A nanobody against a SUKH-3 domain containing protein from Actinomycetes

The target, a SUKH-3 domain containing protein: MASRFGRLPDGWTLARVAQVAMAEDAALMPLHTPVLLDGTPVQPSLIIQVGGLCVVREDGYLVGGMDDSGVISCWASYGDDLADVLRGL

The starting nanobody, numbered sequentially along its chain: EVQLVESGGGLVQAGGSLRLFCAASGFTVSSYGMAWLRQAPGKRREWVAPITRRGNTFYAKSVKDRFTISRDNAKNTVSLQMNSLKPEDTAIYFCAKHPRSYASSYDSWGQGTQVTVSS

All structures and binding effects described here are computed predictions, and none has been measured.

The first design is S101T+Y102A, in the binder's CDR3 loop. S101 grazes target E24, D25 and G52, while Y102 lies against target D25, A26, A27 and Q49 and hydrogen-bonds to D25 through its backbone. The variant's engagement with the target is predicted to intensify, and it becomes the running best. T101 settles against E24, and A102 keeps the tyrosine's contacts except Q49, which now bonds to the backbone of binder S104. The ring appears dispensable, though the gain cannot be assigned to either mutation alone.

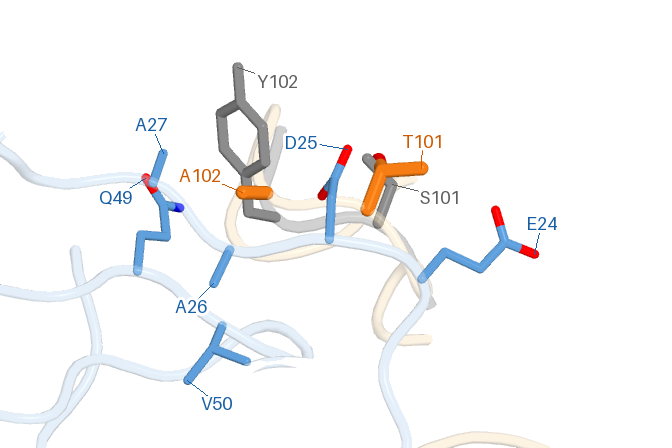
S101T+Y102A beside target E24, D25, A26, A27 and Q49, with old side chains gray, new ones orange and target residues blue. Here and below, any dashes link polar atoms that lie close in one sampled model; a bond that most other predictions lack is treated as absent in the text.

F58G+T101K alters both CDR2 and CDR3. Binder F58 rests on a hydrophobic patch of target V63, W75, A76 and Y78, and T101 touches target E24. Predicted binding shows a large loss relative to the running best. G58 has no lasting contact, while K101 still meets E24. The binder shifts, and its W47 and R54 lose hydrogen bonds to target M66 and V20, respectively. Uncovering the patch is a plausible cause, although this pair does not isolate it.

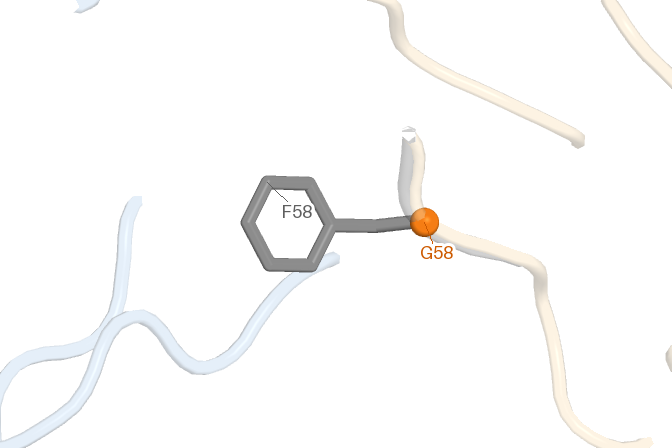
F58G, with the old binder laid onto the new pose and no target residue near enough to draw.

Y106A shortens a CDR3 tyrosine that hydrogen-bonds to target D68. The variant is predicted to bind far worse, and it cannot be placed reliably on the target. Alanine has no hydroxyl to offer a carboxylate, and losing the ring may also deprive the loop of support.

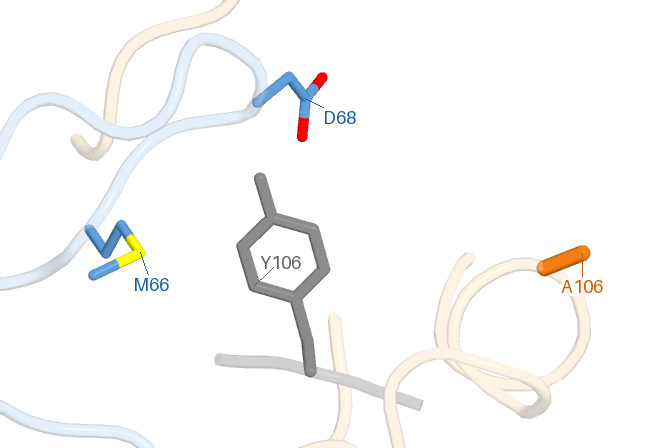
Y106A near target M66 and D68, with the variant laid onto the earlier pose.

R53M+R100Y replaces two binder arginines. R53, in CDR2, touches target M22 and bonds to its backbone; R100, in CDR3, lies against target E24, their backbones joined by a hydrogen bond. The takeaway is that predicted binding deteriorates sharply. No dependable bound arrangement emerges. Removing positive charge may be costly against this acidic target, but the share of each mutation is unknown.

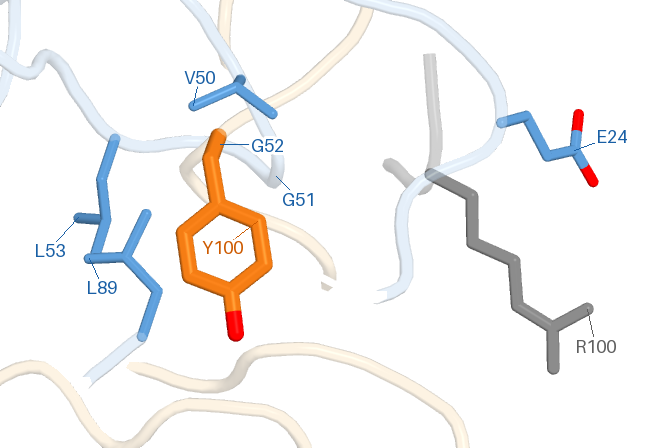
R100Y near target E24, G51, G52 and L53, with the variant laid onto the earlier pose.

H98L changes a CDR3 histidine that sits against target G52 and L53. Predicted affinity turns out higher, and the mutation joins S101T+Y102A in the running best. L98 keeps the contact with L53, and binder P99 now covers G52. A nonpolar leucine probably suits the target's leucine better than a polar imidazole, which is more costly to withdraw from water.

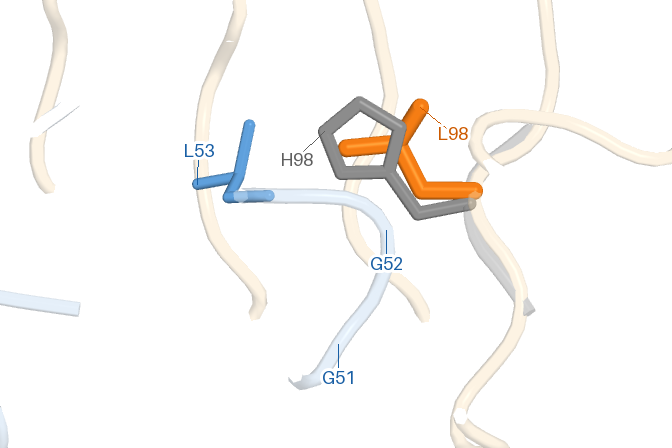
H98L beside target G51, G52 and L53.

F58S puts a small polar residue in place of the binder's ring on target V63, W75, A76 and Y78. Engagement is expected to fade. Of that patch, serine reaches only W75, and binder P50 parts from target L53. New hydrogen bonds form elsewhere, including one from binder T52 to the backbone of target G88, but they apparently do not repay the lost hydrophobic packing.

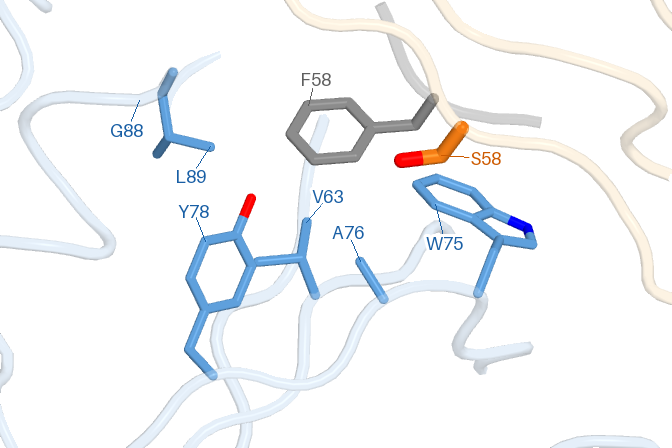
F58S with target V63, W75, A76 and Y78.

R54I+F58V changes two CDR2 residues. R54 bonds to the backbone of target V20, L86 and L89 and leans on M22, R87 and L89, while F58 covers the patch around target W75. In the prediction, this variant binds far worse. I54 touches only target G88, and V58 only W75 and A76; the salt bridge from binder R45 to target D68 also disappears. An isoleucine side chain cannot donate hydrogen bonds to backbone carbonyls, and valine spans less surface than phenylalanine, so both may contribute.

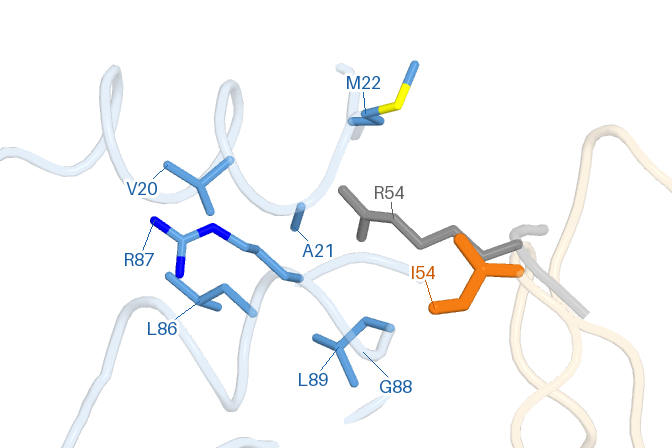
R54I among target V20, M22, L86, R87, G88 and L89.

P99S replaces the CDR3 proline resting on target G52. Here computed binding holds steady, and the running best keeps its proline. Serine has the amide hydrogen that proline lacks and bonds to G52, backbone to backbone. In CDR2, T52 and R53 gain hydrogen bonds to target G88 and L89, while R54 loses those to target V20 and L86. The gains and losses may roughly cancel.

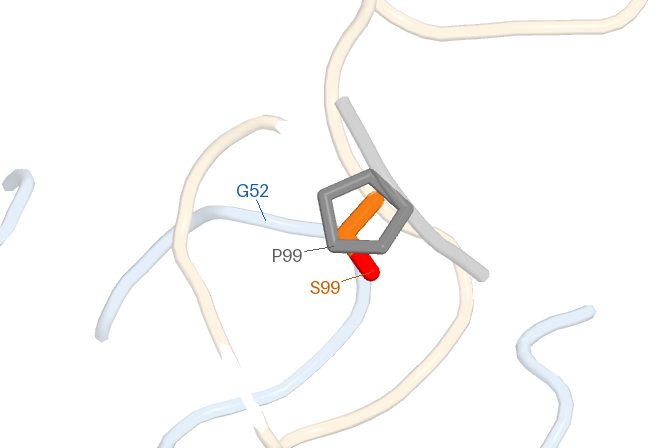
P99S beside target G52.

Y59H+L98G alters a CDR2 tyrosine that only brushes target W75 and the CDR3 leucine lying on target L53. The predicted result for binding is a heavy loss against the running best. H59 remains peripheral, G98 makes no sustained contact, and binder P50 also leaves L53. Exposing L53 and loosening the loop with glycine could explain this, though an effect of Y59H cannot be excluded.

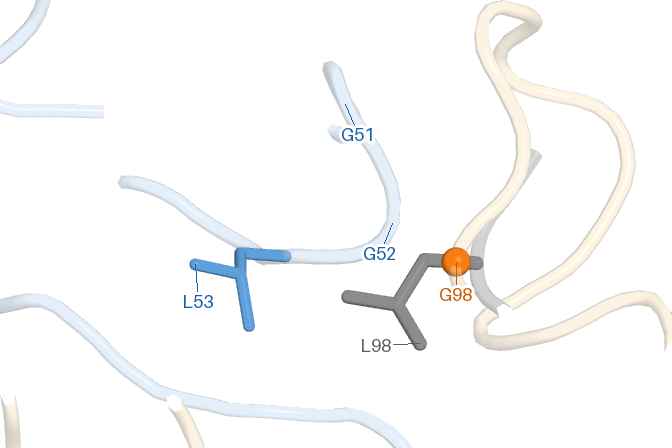
L98G with target G51, G52 and L53.

P99S+S105Q changes the binder proline on target G52 together with a CDR3 serine that bonds to the backbone of target M66. Modelled affinity comes out lower. S99 again bonds to G52, while Q105 touches M66 without the hydrogen bond. Binder R54 loses some contacts, but it also lost them with P99S alone, at no net cost. Suspicion therefore falls on the glutamine and its missing bond, at least in this combination.

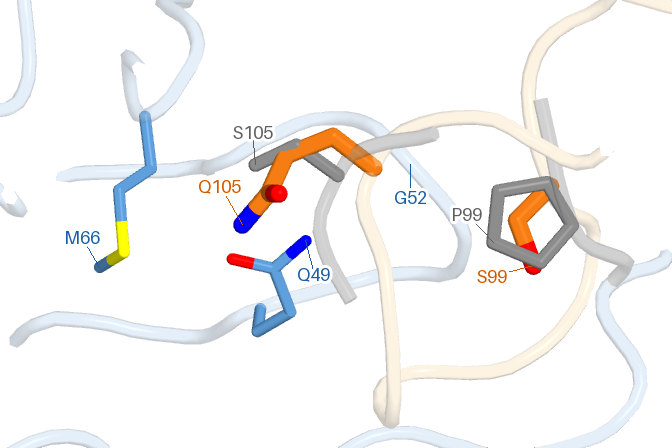
P99S+S105Q near target Q49, G52 and M66.

T52L+R100L introduces two leucines. Binder T52, in CDR2, touches target L89, and R100 in the running best holds target E24 through packing, a backbone hydrogen bond and a salt bridge. Predicted engagement fades markedly. L52 reaches target L53 as well as L89, but binder P50, R54 and F58 each lose some packing. L100 keeps the contacts with E24 except the salt bridge. Lost charge pairing, crowding in CDR2, or both may be responsible.

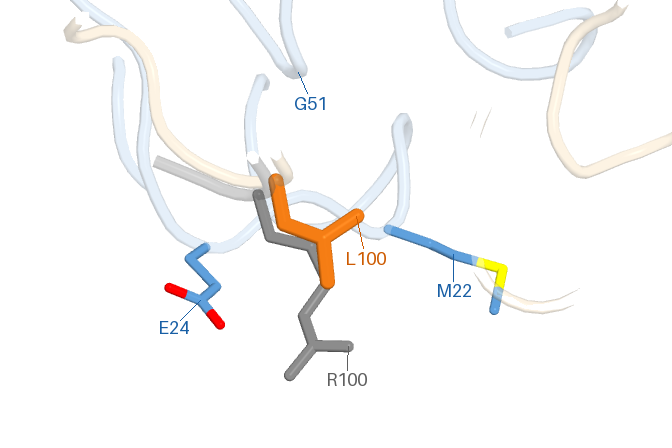
R100L beside target M22, E24 and G51.

S105N places a short amide where the binder's serine bonds to the backbone of target M66. For binding, the prediction is parity with the running best, and the mutation is not carried forward. N105 preserves the bond and adds packing against M66. The comparison with glutamine suggests that a hydrogen bond matters more here than extra contact.

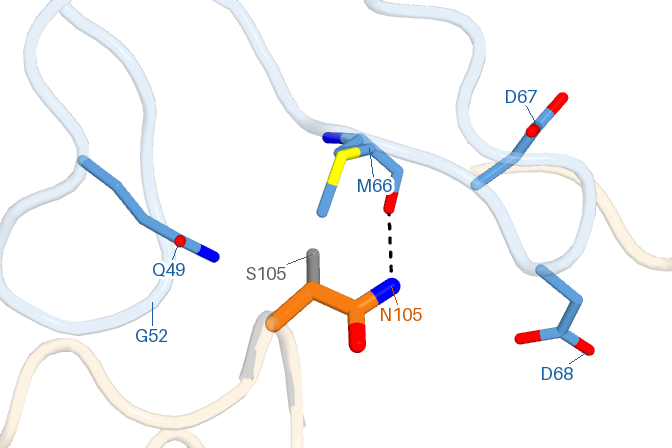
S105N near target M66, D67 and D68.

R100Y, now on its own, replaces the binder arginine paired with target E24. The variant is expected to bind far worse. In an altered pose, Y100 merely skims target M66, D67 and D68, while binder T101 leaves target E24 and binder A102 moves from target D25 to D68. The arginine probably helps anchor this stretch of CDR3 on the acidic loop, a role that a neutral, rigid ring fills poorly.

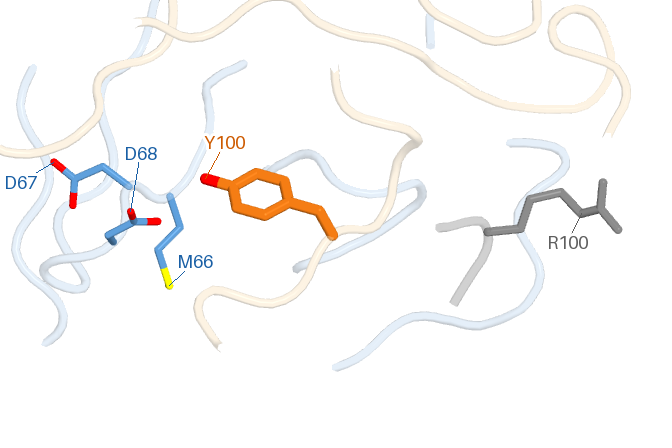
R100Y near target M66, D67 and D68, with the old binder laid onto the new pose.

T101K puts a lysine in place of the binder threonine touching target E24. The upshot is that predicted binding holds steady, and threonine stays. K101 lies against E24 without forming a salt bridge, and binder S104 loses its bond to target Q49. Nearby positive charge thus seems to bring no automatic benefit. This result also points to F58G as the main liability in F58G+T101K.

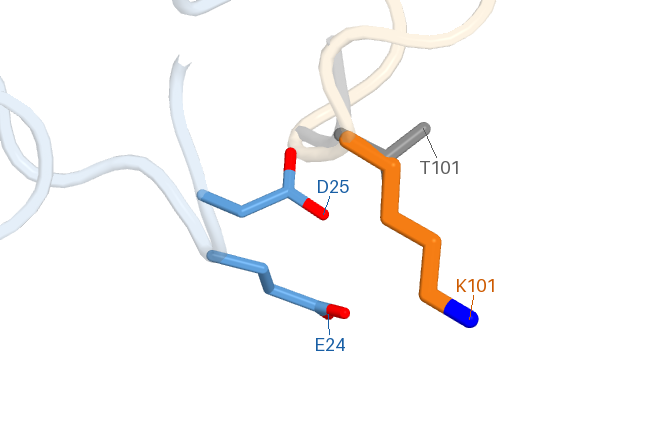
T101K beside target E24 and D25.

Y59W+A102V enlarges two binder residues. Y59 has only glancing contact with target W75, and A102 sits on target D25, A26 and A27, its backbone bonded to D25. Computed affinity turns out much lower. W59 stays marginal, while V102 keeps alanine's contacts and adds target Q49. Elsewhere, binder P50 loses target L53, and binder R54 loses target V20 and M22. These contacts do not readily explain so large a drop, and neither mutation can be singled out.

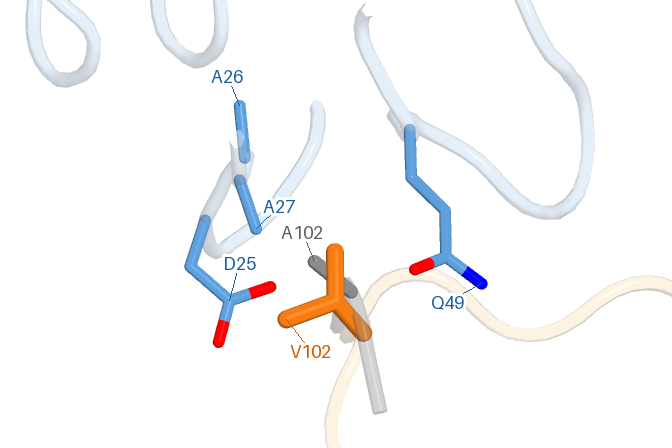
A102V with target D25, A26, A27 and Q49.

S105H exchanges the binder serine bonded to the backbone of target M66 for histidine. Engagement is predicted to remain steady, so the running best is unchanged. H105 gives up M66, lies against target D67 and D68, and hydrogen-bonds to D68 and, through its backbone, to target G52. Neighbouring CDR3 residues gain backbone bonds to target D25, V50 and G51. One polar network seems to replace another of similar worth.

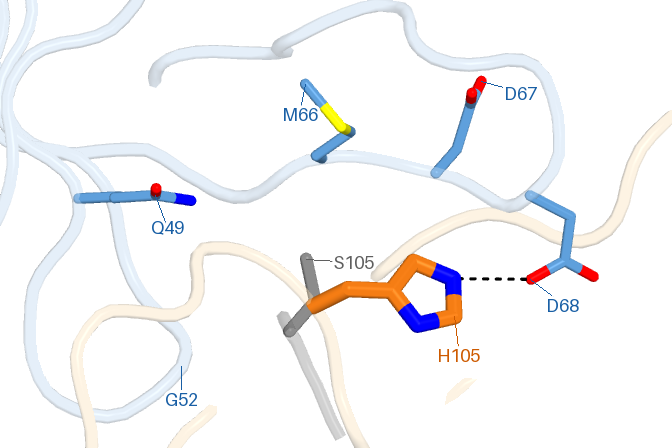
S105H among target G52, M66, D67 and D68.

The best design overall is H98L+S101T+Y102A, which has a confidently modelled interface and is predicted to bind far better than the starting nanobody.

Its sequence: EVQLVESGGGLVQAGGSLRLFCAASGFTVSSYGMAWLRQAPGKRREWVAPITRRGNTFYAKSVKDRFTISRDNAKNTVSLQMNSLKPEDTAIYFCAKLPRTAASSYDSWGQGTQVTVSS

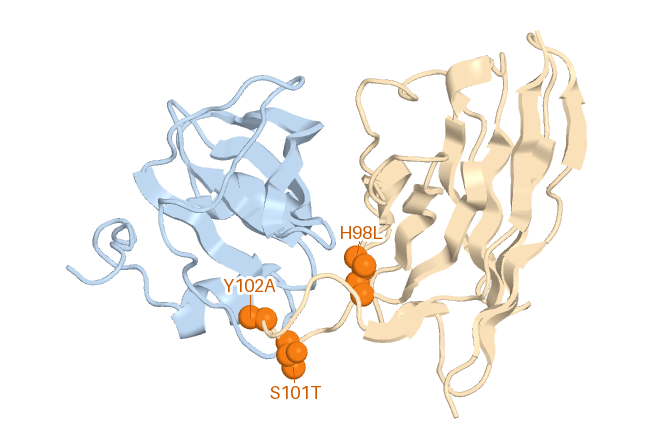
The whole final complex, with the target pale blue, the binder pale orange and the side chains of H98L+S101T+Y102A as orange spheres.

Against this target, the predictions favor hydrophobic cover with polar anchors around it. The binder's aromatic F58 spans target V63, W75, A76 and Y78, and its nonpolar L98 joins W47 and P50 over target L53. Arginine is favored at binder position 100, facing target E24, and tyrosine at 106, facing target D68. Binder R53 and R54 donate hydrogen bonds to the target's backbone and seem worth keeping, although neither was changed alone.

There is more latitude elsewhere in CDR3. Position 99 accepts proline or serine, 101 threonine or lysine, and 105 serine, asparagine or histidine, each of which finds a hydrogen bond; alanine suffices at 102. The predictions argue against small residues at 58 and 106 and tyrosine at 100 and, on the weaker evidence of paired mutations, against glycine at 98, leucine at 100 and glutamine at 105. Added contacts elsewhere are not expected to make up for a lost anchor or an uncovered hydrophobic patch.